Student: The surface this nanobody covers is mostly helical, with a stretch of loop, and belongs to an HPt domain-containing protein from Gammaproteobacteria.

The target: MNTLPARSRSSALFDANRLPQELESDEQALLQSLHEHYQSHISAIILALQKAINIDQNLAGAASLAHSVRASSISIGARRVAELMAELETHSERGDSQTCQQLLAQLEEAWPATCQAMREALM

The starting nanobody: QVQLVESGGGLVQPGGSLRLSCVDSRSDFDALMKNWYRQAPGKERELVAALLLFGPTYYADSVKGRFTISRDNAKNTVYLQMRDLKPEDTAVYYCNLIIVGDRVTRPWGQGTQVTVSS

The two are predicted to dock like this:
């Protein structure tokens, strides 16, 4: 069960207060398209992480996957995803399979809420 | 603080080519989009091309197939390669960035003039 307050959880997931302001209509449409593209990409990365960690025992592959999306998650404001990917990268490099499984479960829990927070902030 | 300097404009004949450059003085720059705009006399500034985070590009219909946006991260530079230029492309061209957490109006640089005339 989540122990964080709902408002605190939302801010930790996605920093809506940092969205750009005063965008023209075509810039706003591109921003929405960018967030949709990010969500599709991270969803695919999570599936690949599930396979690498839970099925293939390929922690080198898991580290590479987590690394590939850290910077973009920071840039887009997906704070919790960025934190979890950084931890996944570190523990995958160390070969700590049990911790990687726990971090993946946390990522799977946080991801739908992150997507919802993004949709609400962009409306 | 963001400092963007546009260059590469000039006078060119119809059908000619130019490459515009936009240098960002910061080396560790995070941007959601890196954009080129243009403003012809008496017209509103319009978005011409965008390079989005993760690599996708956007082009206005009037330039699609003729213009290409790209970047060189080692030089902190965004390019606009313009080919098959037309008199309608005559404008001052500006670059600008859309950044997470940018709460200040986005200052425009001086731009670079592109003039296409026979």
């Amino acid at each position: 069960m989540n122990t964080l307050p709902a408002r605190s959880r939302s801010s930790a997931l996605f920093d809506a207060n940092r969205l750009p302001q005063e965008l023209e209509s075509d810039e706003q449409a591109l921003l929405q398209s960018l967030h949709e593209h990010y969500q599709s990409h991270i969803s695919a990365i999570i599936l690949a992480l599930q396979k690498a960690i839970n099925i293939d025992q390929n922690l080198a592959g898991a580290a590479s996957l987590a690394h590939s999306v850290r910077a973009s998650s920071i840039s887009i404001g997906a704070r919790r995803v960025a934190e979890l990917m950084a931890e996944l990268e570190t523990h995958s490099e160390r070969g700590d399979s049990q911790t990687c499984q726990q971090l993946l479960a946390q990522l799977e829990e946080a991801w739908p809420a992150t997507c919802q927070a993004m949709r609400e902030a962009l409306m | 603080q963001v400092q963007l300097v546009e260059s590469g404009g000039g006078l060119v004949q119809p059908g000619g080519s130019l490459r515009l450059s936009c240098v960002d003085s910061r080396s560790d720059f995070d941007a959601l989009m890196k954009n080129w705009y243009r403003q012809a006399p008496g017209k509103e500034r319009e978005l011409v091309a965008a390079l989005l985070l993760f690599g996708p590009t956007y082009y206005a219909d009037s330039v699609k197939g003729r213009f290409t946006i790209s970047r060189d991260n080692a030089k902190n530079t965004v390019y606009l390669q313009m080919r098959d230029l037309k008199p309608e492309d005559t404008a001052v061209y500006y670059c600008n960035l859309i950044i997470v957490g940018d709460r200040v109006t986005r200052p425009w640089g001086q731009g670079t003039q592109v003039t296409v005339s026979s």

How should I read the comparisons?

Tutor: Each variant is compared with the reference, the best design so far. Structures and outcomes alike are computed predictions about the interface, not measurements. Numbering runs sequentially along each chain, without an antibody scheme.

Student: The binder's Leu32, in CDR1, rests against the target's Pro20 and Leu34. How does L32M compare with the reference?

Tutor: It probably underperforms by a wide margin, and no reliable binding mode emerges. Methionine is also hydrophobic, so this spot may need leucine's compact, branched shape.

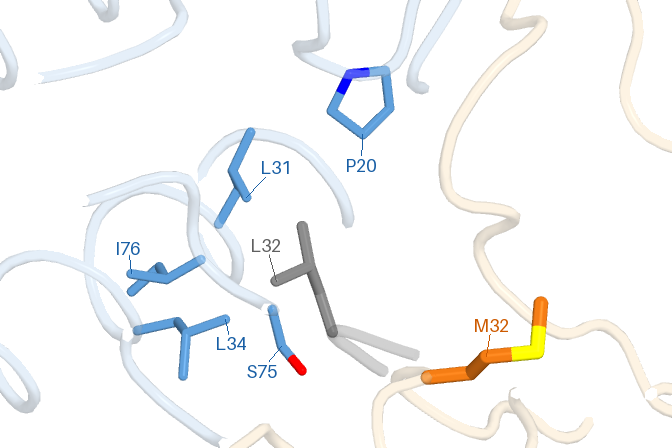
L32M overlaid on the earlier pose near target Pro20 and Leu34, with the old side chain gray, the new one orange and target residues blue. In every panel, a dashed line is a polar contact in that particular model; a bond that most other predictions lack is treated as absent in the text.

Student: Leu52, in CDR2, also contacts the target's Leu34. With L52V, is binding predicted to drop?

Tutor: Yes, it's predicted to drop. Valine still reaches Leu34, but binder Met33 loses target Leu31, and binder Leu47 loses target Asp26. The shorter side chain may seat its neighbours less well.

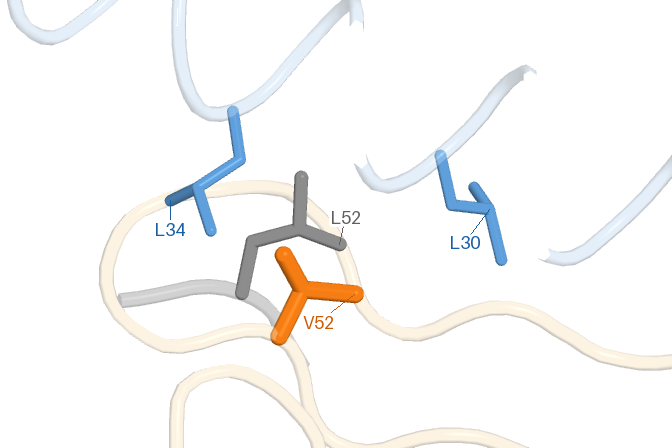
L52V beside target Leu30 and Leu34.

Student: Suppose we swap in L32F/V100I, changing Leu32 again along with CDR3's Val100, which lies against target Arg18 and Ser75. An upgrade?

Tutor: No, a large predicted downgrade, with no trustworthy placement. Both edits add bulk, so crowding is plausible, but either could be responsible.

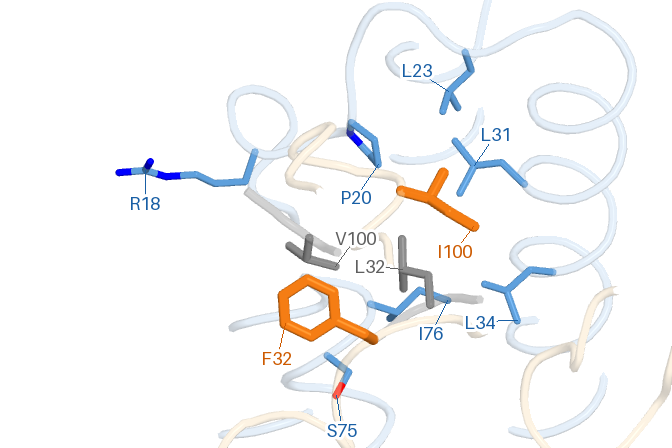
L32F/V100I overlaid on the earlier pose near target Arg18, Pro20, Leu34 and Ser75.

Student: Pro56, in CDR2, sits against target His37, while CDR3's Arg106 has no consistent partner. How does P56D/R106P fare?

Tutor: It probably matches the reference, which stays. The binder shifts, Asp56 only grazes His37, and Pro106 finds no steady partner either. Binder Leu47 also leaves Asp26. These contacts don't explain the level result.

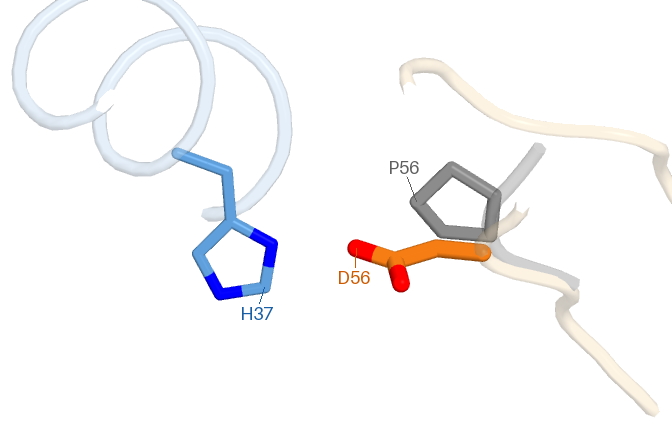
P56D near target His37, with the old binder overlaid on the new pose.

Student: Asp102, in CDR3, skims target Pro20 and Gln21. Assume D102Y/R106E, again replacing the unpartnered Arg106. Does predicted binding fall?

Tutor: No, it's predicted to stay level. Tyr102 lies against target Arg18, and Glu106 remains unengaged. Binder Leu32 trades Pro20 for Leu31 and Met33 gains Glu27, while Leu47 and Pro56 lose contacts. Gains and losses may cancel.

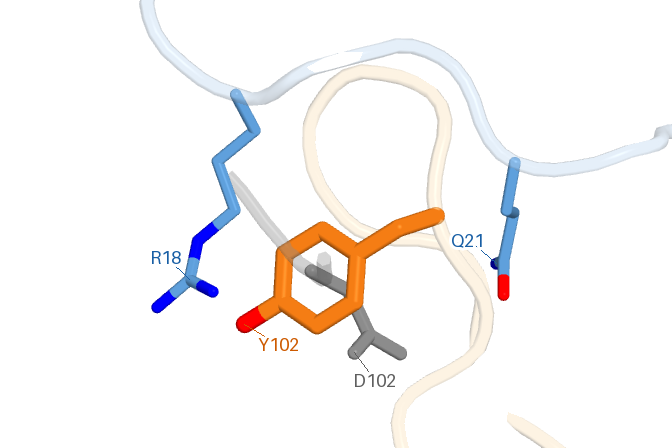
D102Y beside target Arg18 and Gln21.

Student: The binder's Asn35, in CDR1, just brushes target Glu27. Would N35H be an upgrade?

Tutor: No, a steep downgrade in the prediction, which finds no dependable pose. A lightly touching residue can still be tightly enclosed, and the ring may not fit.

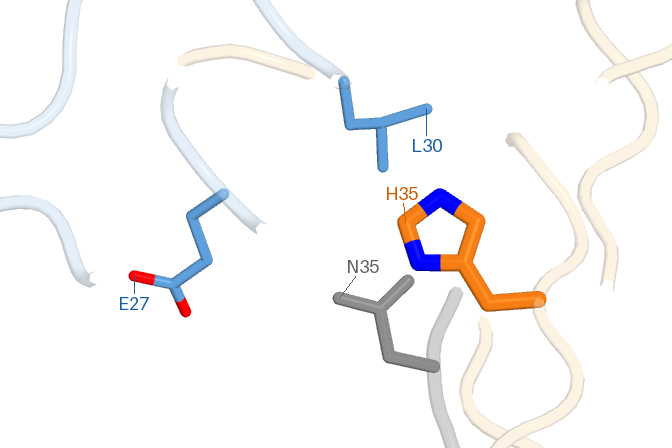
N35H near target Glu27 and Leu30.

Student: Back to Val100, against target Arg18 and Ser75. How does V100S compare?

Tutor: It probably outperforms the reference, and takes its place. Ser100 hydrogen-bonds to the backbones of Arg18 and Ser75, and also to Arg18's side chain. A small hydroxyl group seems to satisfy polar groups that valine could only cover.

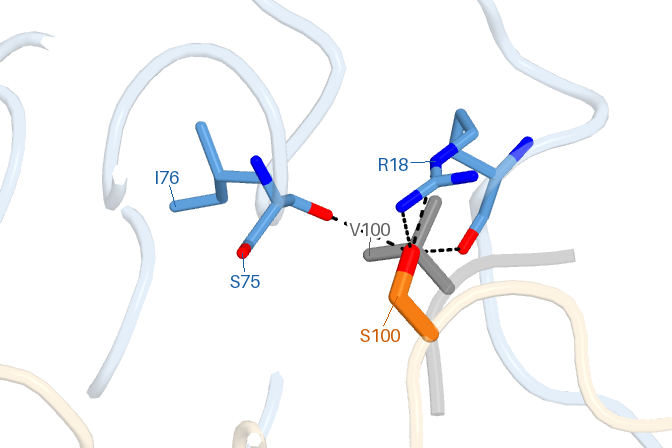
V100S among target Arg18, Ser75 and Ile76.

Student: In this reference, CDR2's Phe54 contacts target Tyr38, His41 and Ser72. Is F54N predicted to weaken binding?

Tutor: No, it's predicted to hold steady, and the reference stands. Asn54 only brushes those residues and His37, and binder Leu32 loses Leu34. The aromatic ring apparently contributes little overall.

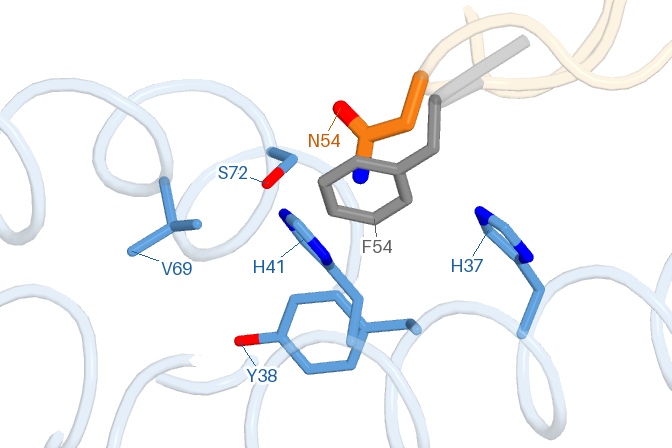
F54N near target His37, Tyr38, His41 and Ser72.

Student: Its neighbour Leu53 touches target Ser72. Would changing both, with L53F/F54W, improve things?

Tutor: No, it's a major predicted downgrade. Phe53 meets Ala71 and Ser72, Trp54 spreads over Leu34, His37, Tyr38 and Ser72, and binder Ile98 gains Glu27. The contacts don't explain the loss, though larger rings side by side may strain the loop.

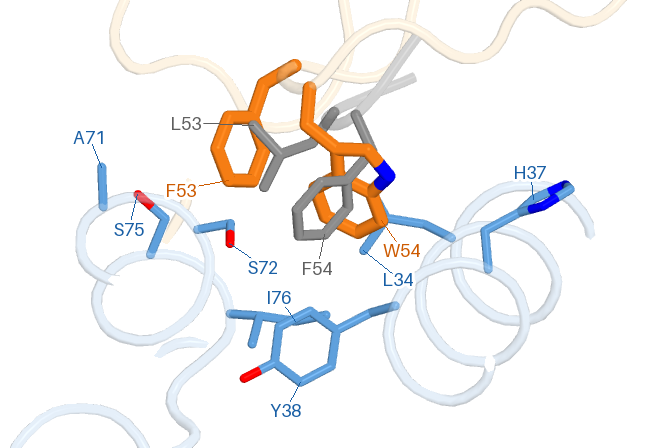
L53F/F54W against target Leu34, His37, Tyr38, Ala71 and Ser72.

Student: Ile98, in CDR3, nestles against target Pro20 and Leu23. How does I98Y measure up?

Tutor: It probably falls far below the reference, with no credible binding mode. Tyrosine's long ring and hydroxyl may overfill a hydrophobic spot suited to isoleucine.

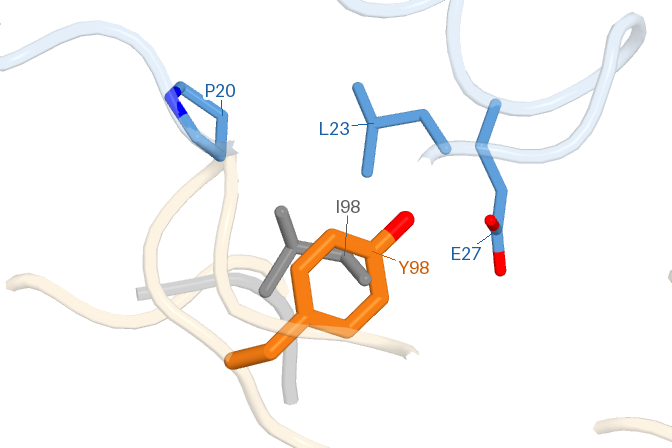
I98Y overlaid on the earlier pose near target Pro20, Leu23 and Glu27.

Student: Assume L52Y/F54H, replacing the leucine on target Leu34 and the phenylalanine by Tyr38, His41 and Ser72. Is a drop predicted?

Tutor: Yes, a sharp one, and the binder's placement becomes uncertain. Since position 54 tolerates asparagine, I suspect the bulky tyrosine, but the pair can't settle that.

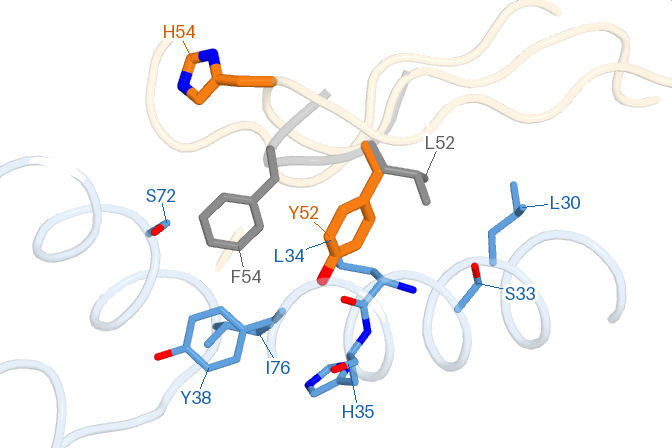
L52Y/F54H overlaid on the earlier pose near target Leu34, Tyr38 and Ser72.

Student: Tyr58, in CDR2, leans on target Leu30. Is Y58W an upgrade?

Tutor: No, more of a wash in the prediction, so tyrosine stays. Tryptophan covers the same leucine, suggesting that either aromatic face serves.

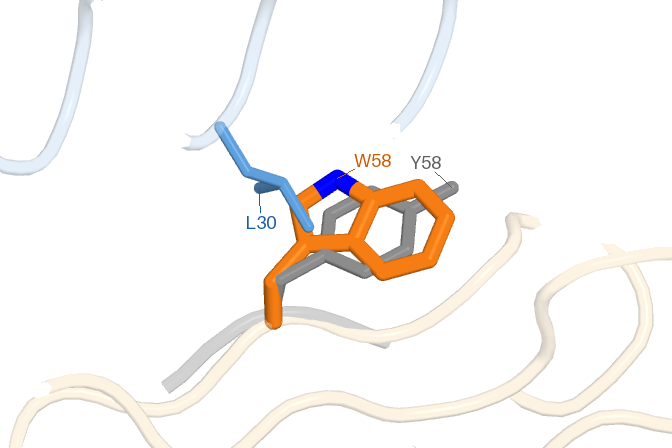
Y58W beside target Leu30.

Student: How about F54L/P56H, changing the ring near target Tyr38, His41 and Ser72 and the proline on His37?

Tutor: It probably beats the reference, and both edits carry forward. Leu54 settles against His37 and Tyr38, while His56 contacts His37 and hydrogen-bonds to it. Binder Arg103 also gains Gln21. A closer fit around His37 could explain this, though neither edit can be credited alone.

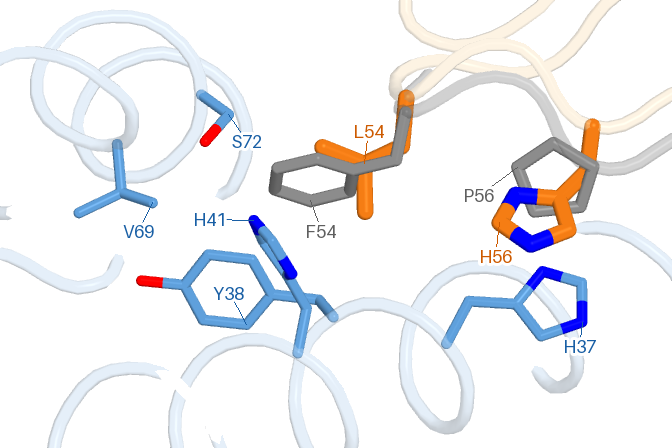
F54L/P56H near target His37, Tyr38 and His41.

Student: Met33, in CDR1, touches target Leu30 and Leu31, and Asp102 still skims Pro20 and Gln21. Does M33L/D102A lower predicted binding?

Tutor: No, it's predicted to rise, making this the reference. Leu33 keeps Leu30, and Ala102 forms a backbone-to-backbone hydrogen bond with Gln21. Binder Leu52, Leu53 and Ser100 add packing against Ser33, Ile76 and Ser75, respectively. Binder Asp30's salt bridge to Arg18 goes, as do His56's hydrogen bond and Arg103's contact with Gln21. Removing a negative charge near the target's acidic loop may help, but so may the more compact leucine.

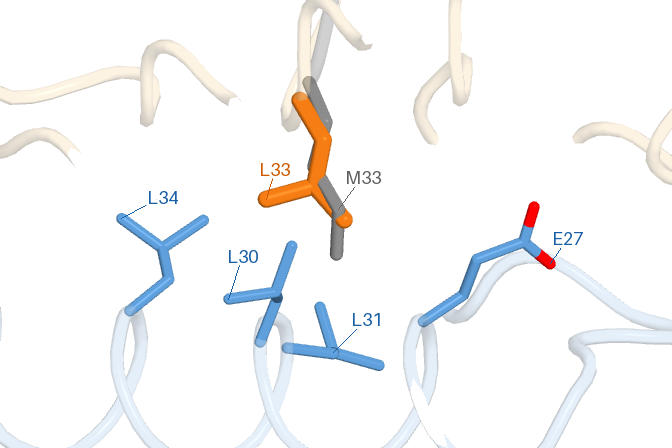
M33L near target Glu27, Leu30, Leu31 and Leu34.

Student: Phe29, in CDR1, contacts target Ala71, and its backbone hydrogen-bonds to Ser75. Leu52 now touches Ser33 and Leu34. Would F29W/L52R be an upgrade?

Tutor: No, a severe predicted downgrade. Arg52 hydrogen-bonds to Ser33 and keeps Leu34, but Trp29 has no lasting contact, and binder Ser100 no longer packs against Ser75. Losing that anchor or putting a charge beside Leu34 could each be costly.

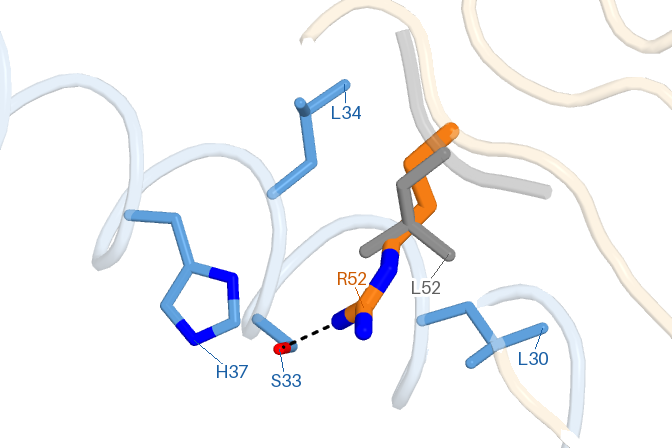
L52R beside target Leu30, Ser33, Leu34 and His37.

Student: Leu32 now sits among target Pro20, Leu34 and Ser75. How does L32W compare?

Tutor: It probably does much worse. Trp32 reaches Arg18, Leu19, Pro20, Leu31, Leu34, His35 and Ile76, but its neighbours rearrange. Some gain contacts, while binder Leu52, Leu53 and Leu54 lose Ser33, Ser72 and His37, respectively. The ring may wedge into a site shaped for leucine, so touching more need not mean fitting better.

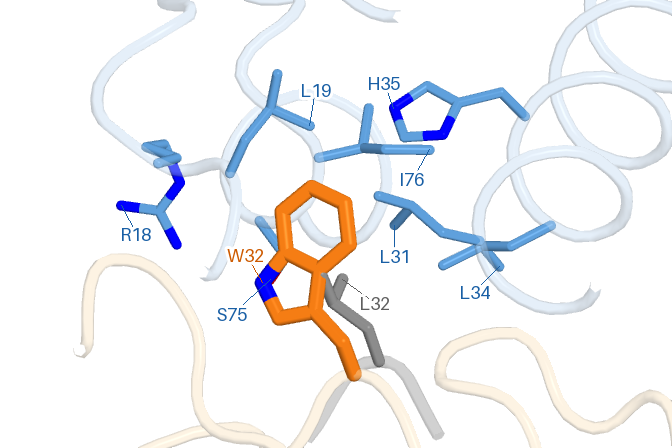
L32W among target Arg18, Leu19, Leu31, Leu34, His35 and Ile76.

Student: In CDR3, Ile99 grazes target Pro20, while Val104 contacts Glu22 and Leu23 and pairs its backbone with Gln21's. With I99D/V104I, is binding predicted to drop?

Tutor: Yes, greatly, and no convincing pose remains. Aspartate brings negative charge toward an acidic stretch, and isoleucine might disturb the backbone pairing. Either could be the cause.

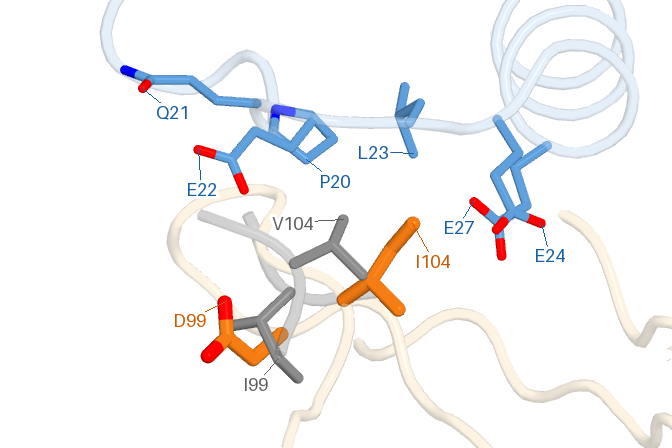
I99D/V104I overlaid on the earlier pose along the target's Pro20 to Glu24 loop.

Student: Arg103, in CDR3, lies along target Glu22 and forms a salt bridge with it. Suppose we swap in L52W/R103N, also replacing the leucine on Ser33 and Leu34. An upgrade?

Tutor: No, a large predicted downgrade. Trp52 reaches Leu34, His37 and Tyr38, but Asn103 merely brushes Gln21. Despite gains elsewhere, binder Leu53 and Leu54 both lose Leu34, and Leu53 loses Ile76. Crowding in CDR2 and the missing salt bridge are both plausible reasons.

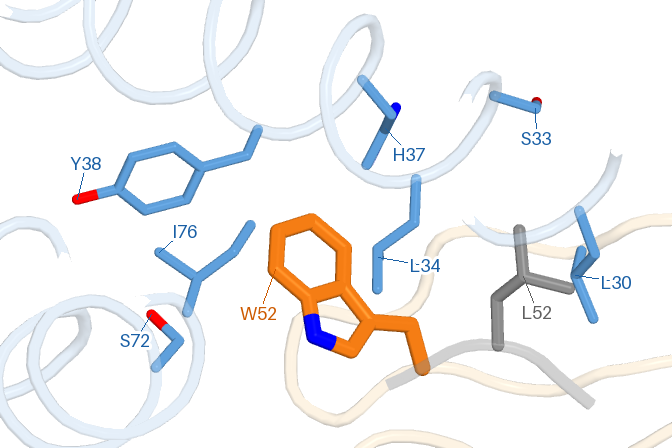
L52W near target Leu34, His37 and Tyr38.

Student: Which design comes out best overall?

Tutor: The one carrying M33L/F54L/P56H/V100S/D102A. It is predicted to bind far better than the start, with a confidently modelled interface.

Its sequence: QVQLVESGGGLVQPGGSLRLSCVDSRSDFDALLKNWYRQAPGKERELVAALLLLGHTYYADSVKGRFTISRDNAKNTVYLQMRDLKPEDTAVYYCNLIISGARVTRPWGQGTQVTVSS

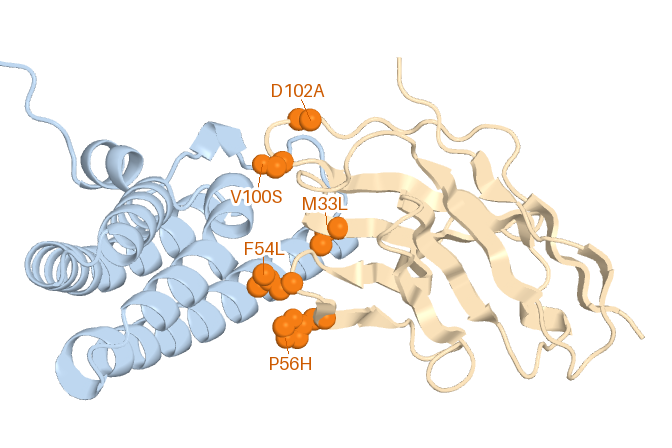
The final complex, with the target pale blue, the binder pale orange and side chains that differ from the start as orange spheres.

Student: So what does this target want from a binder?

Tutor: The predictions favor moderately sized aliphatic side chains on its hydrophobic helical face. Binder leucines 32, 52, 53 and 54 surround target Leu34, Leu33 meets Leu30, and Ile98 covers Pro20 and Leu23. Aromatics have their places too: Phe29 on Ala71, Tyr58 on Leu30, His56 on His37, and framework Tyr37 hydrogen-bonding to Glu27.

Along the target's loop, they favor polar pairing. Binder residues 101, 102 and 104 hydrogen-bond backbone to backbone with Arg18 or Gln21, and position 100 prefers small, polar serine near Ser75. In the final model, Arg103 forms a salt bridge with Glu22, and Arg106 with Glu24 and Glu27, although earlier variants tolerate losing Arg106.

They argue against replacing leucine at 32 or 52, or putting rings at 35 or 98. Less certainly, since those edits come in pairs, avoid enlarging 29 or 53, adding an acid at 99 or removing the charge at 103. Positions 54, 56, 58 and 102 appear more forgiving.